# Editing a minibinder against the Flavobacteriales Immunity MXAN-0049 protein domain-containing protein

Target sequence: MKYYKLKMKRRFEEEDKVLGHANGEFVPNGAFYFDRIGEGEIIENAPVFDYFHLQSFGEEKDWEWRLQDVHGYMGEYPTHCIWYISDKLKTLLENFKIAPKYHFYETRLLYKGEKLKYWIFQFPIDYFLNVNYEKSFFSIPNENILLNFRNREEFLSVFRAEYRRTKKKLVTKTICFTDSYDLLANNIDILCSERLKQSIEENNIAGFEFSELDYEVVVG

Starting binder sequence: MEKTAEELAVDFEEAARNGGSFAELVDILEAFVNEVKRSKKKLNPEFVEEMKKSMEKEIDKLREKFE

The predicted pose of the binder on its target:
């Protein structure tokens, strides 16, 4: 199965709209829920989170927000969640296999005086449970030595030691996943299957960009 | 100086989520602070301070564990 790196698009040729980030500062009791969601707890009976609004780091102006199907976050939000998504994108994703744990939380996005249905996408949760470290291979930058690890703890120990020594991360050569999925994460990237990429493009989902992998992906 | 403050904040979140070491998170926070100083006219100081505090809180969690 072919995979692509999946990232949020950050730069646009048009300069008349500002890309915003979702801020949930006005959600009643938001911190209570967001802290739990950010730590990986799946909350089955969460309320509708009413409401988020778009915000940026930039100078406040009388400008128009660029509304996308995927946004990042700022301010008050579940830490470690990366994407705030439209109802269109949420509905699309329900047709795909997403690894290994995830959840959607209904929200309202205040945009131009209207409340739009948007979702917190709780993903990735415990991504490392889907990684077979014994069959994954890494190298030290600019070296020909392949490394593999017994488990996540050994990987992290070496990863952190090498960063301390060189200020560079281990280079990924092969990532082995324990199962095949359409949307999944490893320690450096979010990956999507070709099938998911095609559906995103065919349905005109705004806000993603794709790139080729520079490492091998296997399942086992 | 290739990355914006926003990009460095994203790098921090990613590193923290992916088991980044105390050293990596401190390096990213320092880069963020330096970029904010260099690019003051582009940034809202209230939101910059809020982000800085969030990063410091995450680093403090790791300092207690010494990993």
């Amino acid at each position: 199965m072919k995979y692509y790196k999946l990232k949020m698009k950050r730069r646009f040729e048009e300069e008349d709209k500002v890309l915003g980030h979702a801020n949930g500062e006005f959600v009643p009791n938001g911190a209570f829920y967001f802290d739990r969601i950010g730590e990986g707890e799946i909350i089955e009976n969460a309320p509708v989170f009413d409401y988020f609004h778009l915000q940026s780091f930039g100078e406040e102006k009388d400008w128009e927000w660029r509304l996308q199907d995927v946004h990042g976050y700022m301010g008050e939000y579940p830490t470690h969640c990366i994407w705030y998504i439209s109802d269109k994108l949420k509905t699309l994703l329900e047709n795909f296999k997403i690894a290994p744990k995830y959840h959607f939380y209904e929200t309202r996005l205040l945009y131009k005086g209207e409340k739009l249905k948007y979702w917190i996408f709780q993903f990735p949760i415990d991504y490392f449970l889907n990684v077979n470290y014994e069959k994954s291979f890494f190298s030290i930058p600019n070296e020909n030595i392949l490394l593999n690890f017994r488990n996540r703890e050994e990987f992290l120990s070496v990863f952190r030691a090498e960063y301390r020594r060189t200020k560079k991360k281990l280079v990924t050569k092969t990532i082995c996943f324990t199962d095949s999925y359409d949307l999944l994460a490893n320690n450096i990237d979010i990956l999507c299957s070709e099938r998911l990429k095609q559906s995103i493009e065919e349905n005109n989902i705004a806000g993603f960009e794709f790139s080729e992998l520079d490492y091998e992906v296997v399942v086992g | 100086m290739e990355k914006t403050a926003e990009e460095l904040a994203v790098d921090f979140e990613e590193a923290a989520r992916n088991g980044g070491s105390f050293a990596e998170l401190v390096d990213i926070l320092e880069a963020f602070v330096n970029e904010v100083k260099r690019s003051k006219k582009k940034l809202n100081p209230e939101f910059v301070e809020e982000m800085k505090k969030s990063m410091e809180k995450e680093i403090d969690k790791l300092r207690e564990k010494f990993e």

The three-helix, 67-residue binder lay across a site that included the target's loop residues F57, M74 and Y77, its basic pair R10 and R11, and a helix bearing R160, Y163 and R164. Each mutant was compared with the parent sequence, the best design up to that point. All structures and binding effects were computed rather than measured, and may be mistaken.

## F66E

Binder F66, in helix 3, had no steady target contact. The predicted effect of F66E was neutral, and the parent sequence stayed. The glutamate formed a salt bridge with target R164, apparently worth little alone.

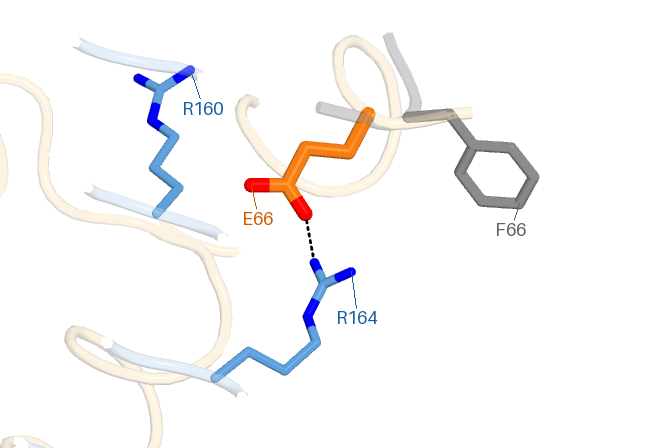
F66E beside target R160 and R164, with the old side chain gray, the new one orange and target residues blue. These views use one predicted model apiece and draw its polar contacts as dashes; some don't hold up in repeat predictions, and the text doesn't count them.

## V10M/F66E

F66E was next paired with an edit of helix 1 V10, which packed against target R10. Our calculations indicated that this mutant favored complex formation, and it became the parent sequence. Methionine kept that packing, E66 paired with target R160, and binder A9 reached target F57. Since F66E alone was neutral, the longer hydrophobic side chain probably mattered, perhaps jointly with the glutamate.

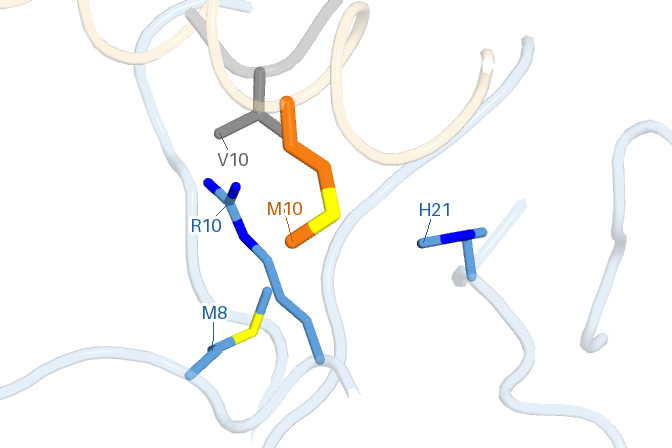
V10M with target M8, R10 and H21.

## A5N/E6Q/E14H/D27N

Binder A5 and E6 rested on target F57, E6 also hydrogen-bonding to its backbone. E14 paired with target R10, and D27 with target K167 and Y163. Predicted affinity fell, and the mutant was discarded. It could not be placed reliably, possibly because three acidic groups had gone at once.

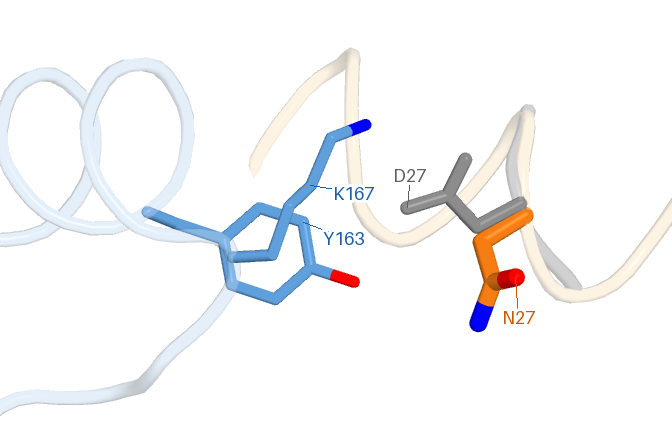
D27N overlaid on the earlier pose, near target Y163 and K167.

## F47L/L62Q

In helix 3, F47 packed against target Q55 and M74, while L62 grazed target R160. Modelled binding was judged far better, and both edits were carried forward. L47 retained only Q55, and Q62 remained marginal. Binder E13 switched its hydrogen bond from target Y77 to the H80 backbone, and binder K61 paired with target E39. The binder may have seated itself better, but neither edit was isolated.

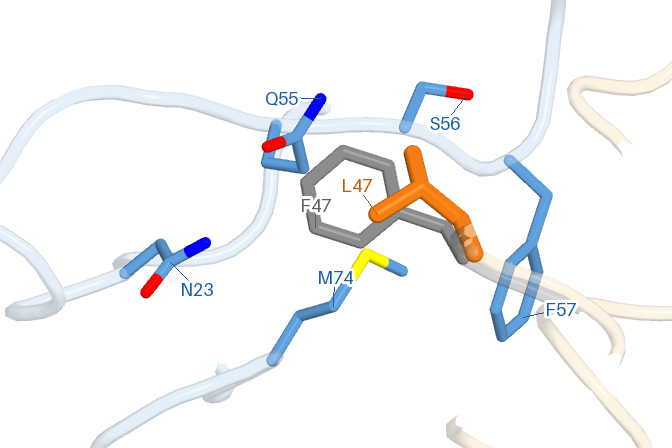
F47L with target Q55, F57 and M74.

## K3E/E58D

Binder K3, in the opening loop, lay near the like-charged target R10, and helix 3 E58 brushed target H80. The predicted effect was strongly unfavorable, so the parent sequence stood. Both new residues made only glancing contact, and binder D27 stopped packing on target K167. These changes hardly explained so large a loss.

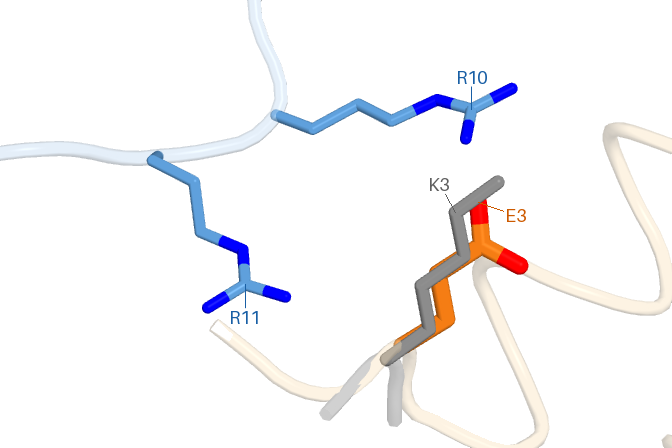
K3E near target R10 and R11.

## E6Y/M10V/L47F/Q62L

Binder E6 hydrogen-bonded to target S56 and the F57 backbone, M10 packed on target M8 and R10, L47 met Q55, and Q62 skimmed R160. Calculations indicated that this mutant strongly disfavored complex formation, and it was dropped. Y6 bonded instead to target H21 and the Y73 backbone, V10 lost M8, and F47 added F57 and M74. Undoing three accepted edits may have outweighed these extra aromatic contacts.

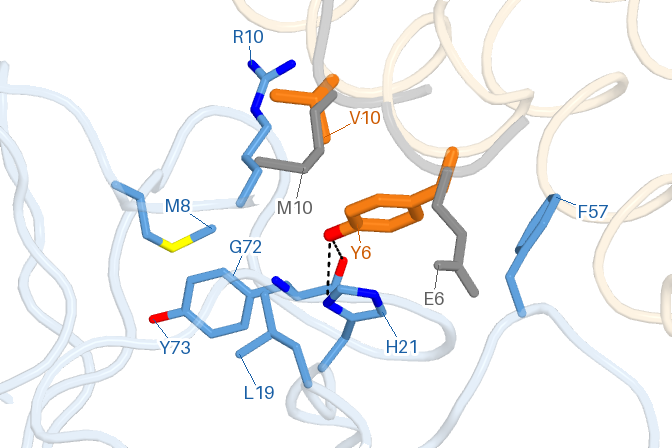
E6Y and M10V with target M8, R10, H21, F57 and Y73.

## M10V/S21V/E24G/N44Y

Alongside M10, this mutant altered loop residue S21, against target R160; helix 2 E24, against target Y163 and K169; and loop residue N44, backbone-bonded to target F57. A large affinity loss was predicted, and the parent sequence remained. No dependable pose emerged. Glycine removed a salt bridge and could have weakened helix 2, although any of the edits might have contributed.

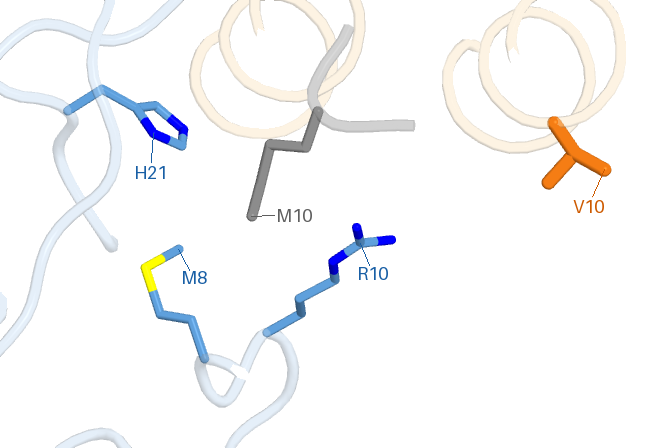
M10V overlaid on the earlier pose, near target M8, R10 and H21.

## E7D

Helix 1 E7 formed a salt bridge with target R11. Computed binding was judged equivalent for E7D, which was not retained. Aspartate paired with both R10 and R11, suggesting that either acid suited this basic patch.

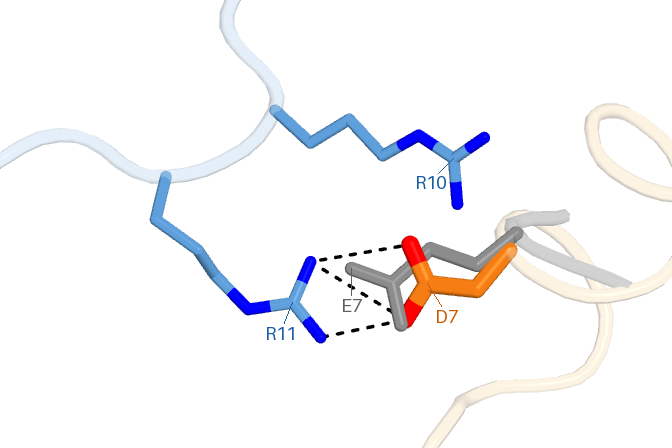
E7D with target R10 and R11.

## E6K/N44Q

Binder E6 and N44 both hydrogen-bonded to the backbone of target F57. The predicted effect was unfavorable, and the mutant was set aside. Q44 kept its backbone bond and added contacts with target F57, G58 and E59. K6 packed on target H21 and F57 but lacked glutamate's hydrogen bonds, a plausible cost.

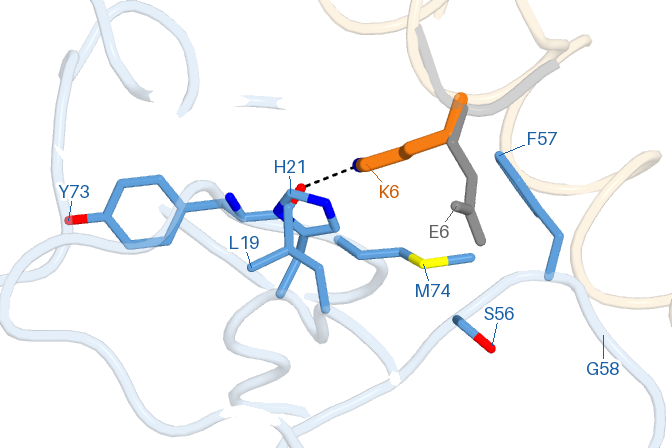
E6K with target H21, S56 and F57.

## E24Y/E58D

Binder E24 packed on target Y163 and paired with K169, while binder E58 scarcely reached target H80. Our calculations indicated that the edits disfavored complex formation, and neither was kept. Y24 preserved the packing but lost the salt bridge, and D58 stayed peripheral. The missing charge pair may have mattered, though E58D had also appeared in an earlier unfavorable mutant.

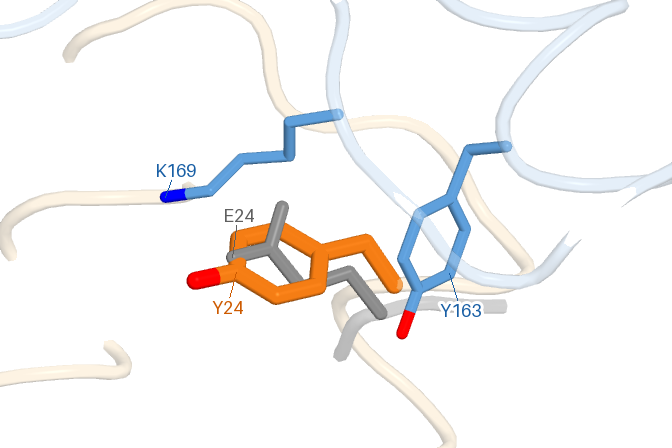
E24Y with target Y163 and K169.

## A5L

Helix 1 A5 now made only slight contact with target F57. A gain in affinity was predicted for A5L, which became the parent sequence. Leucine packed against the ring, probably burying more nonpolar surface. Binder E13 also regained target Y77, although binder E6 lost its bond to target S56.

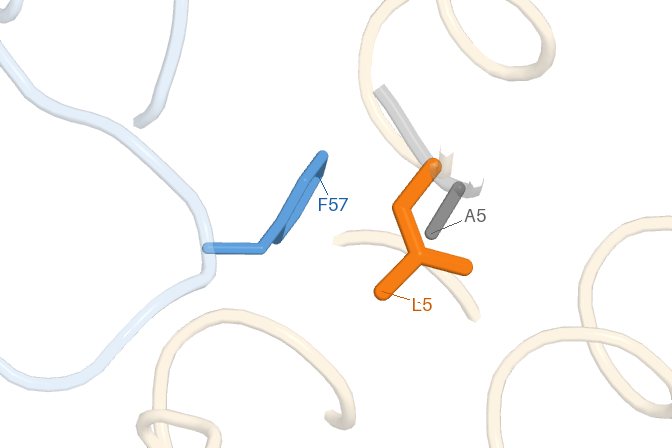
A5L with target F57.

## R17E/G20A/E24D/E66P

Binder R17 packed on target I82 and P124, and loop residue G20 grazed target F159 and R160. Binder E24 and E66 paired with target K169 and R164, respectively. Modelled binding was judged far worse, leaving the parent sequence unchanged. The pose was uncertain. Charge reversal, a stiffer loop, a shorter acid or proline's removal of a salt bridge could each have been responsible.

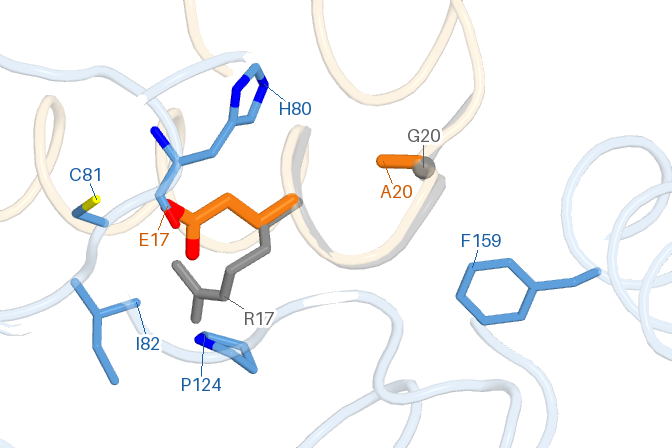
R17E and G20A overlaid on the earlier pose, near target I82, P124 and F159.

## E7D/A9N/S21A/E50K

Binder E7 contacted target R10 and R11, A9 packed on F57, and S21 on R160. Helix 3 E50 sat near the like-charged target E76. The predicted effect was favorable, and all four edits were adopted. D7 bridged both arginines, N9 added a hydrogen bond to the target Y73 backbone, A21 reached target Y163, and K50 formed a salt bridge with E76. Turning repulsion into attraction was a plausible contributor, but only E7D had been tested separately, with a neutral result.

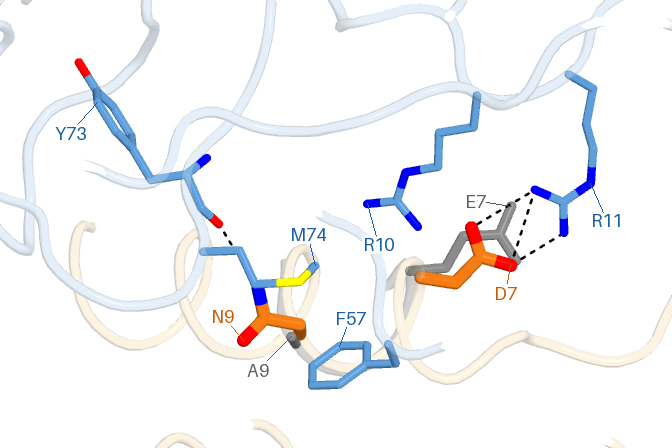
E7D and A9N with target R10, R11, F57 and Y73.

## N18K

At the end of helix 1, N18 packed on target N187 and hydrogen-bonded through its backbone to target Y127. Calculations indicated that N18K strongly disfavored complex formation, and it was rejected. No reliable pose was found. Lysine was perhaps too long here, or repelled by the target's nearby arginines.

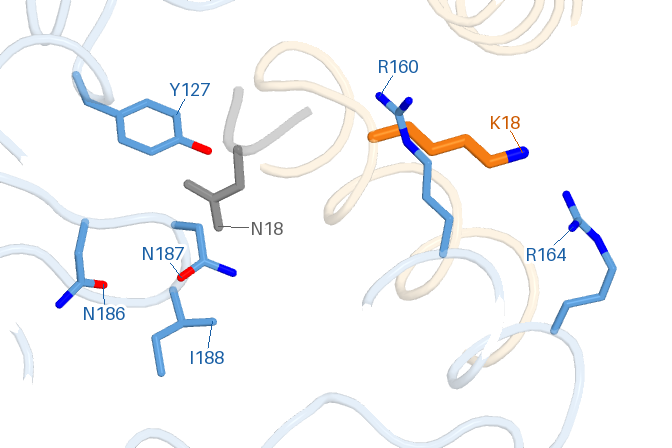
N18K overlaid on the earlier pose, near target Y127, R160, R164 and N187.

## N18S/A23E

N18 was edited again, together with helix 2 A23, which packed on target Y163. Predicted affinity was about level, so the parent sequence was retained. Serine preserved both of asparagine's contacts, suggesting that a small polar residue sufficed. E23 added a salt bridge with target R164, without net benefit to the mutant.

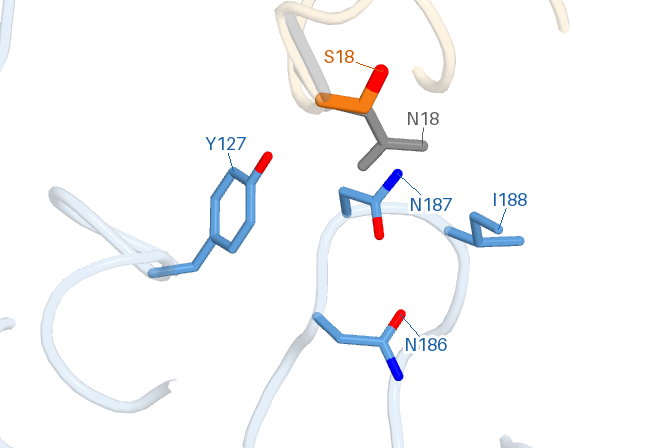
N18S with target Y127 and N187.

## E6A/A21E/N44W/L47H

Binder E6, N44 and L47 all engaged target F57, with L47 also touching Q55 and M74. Binder A21 packed on target R160 and Y163. Computed binding was judged far worse, and the mutant was discarded. E21 gained salt bridges with target R160 and R164, W44 packed on G58, and H47 hydrogen-bonded to Q55 and the S56 backbone. However, A6 lost its hydrogen bonds and H47 left F57 and M74. A weaker hold around F57 may have outweighed the additions.

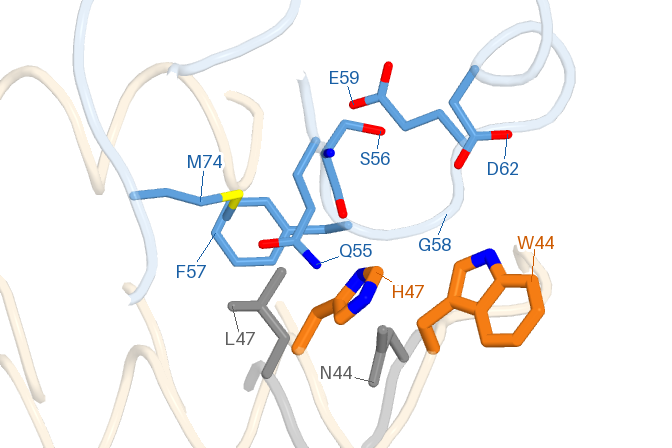
L47H and N44W with target Q55, S56, F57, G58 and M74.

## What the target favored

The best design carried A5L/E7D/A9N/V10M/S21A/F47L/E50K/L62Q/F66E. It was predicted to bind far better than the starting design, with a confidently modelled interface.

Final binder sequence: MEKTLEDLNMDFEEAARNGGAFAELVDILEAFVNEVKRSKKKLNPELVEKMKKSMEKEIDKQREKEE

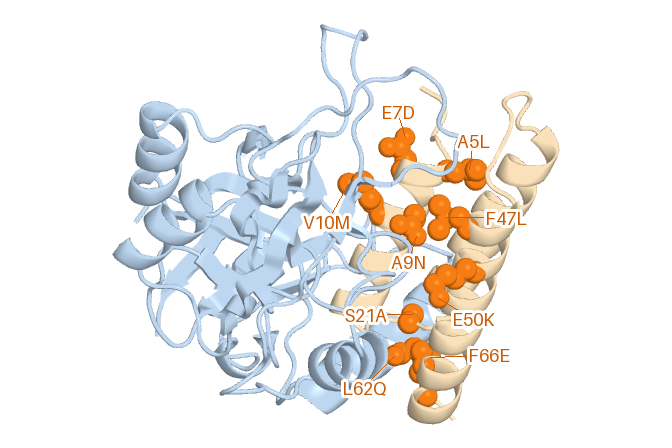
The final complex, with the target pale blue, the binder pale orange and side chains that differ from the start as orange spheres.

The predictions favored nonpolar packing around target F57 and M74, supplied by binder L5, L47 and M51 among others, with leucine at position 5 the clearest single gain. They also favored methionine at binder position 10, against target M8 and R10. Binder E6 and the N44 backbone hydrogen-bonded to the F57 loop, E13 engaged target Y77, and R17 packed on target I82 and P124.

Complementary charges surrounded these contacts. Binder acids at 7, 11 and 14 faced target R10 or R11, those at 24 and 27 faced K169 and K167, and binder K50 faced target E76. Binder position 18 appeared to need a small polar side chain.

The predictions argued against lysine at 18 and, less certainly because other edits accompanied them, against replacing E6 or E24, or shortening E58. Extra salt bridges with target R160 or R164 were not enough to secure a predicted gain.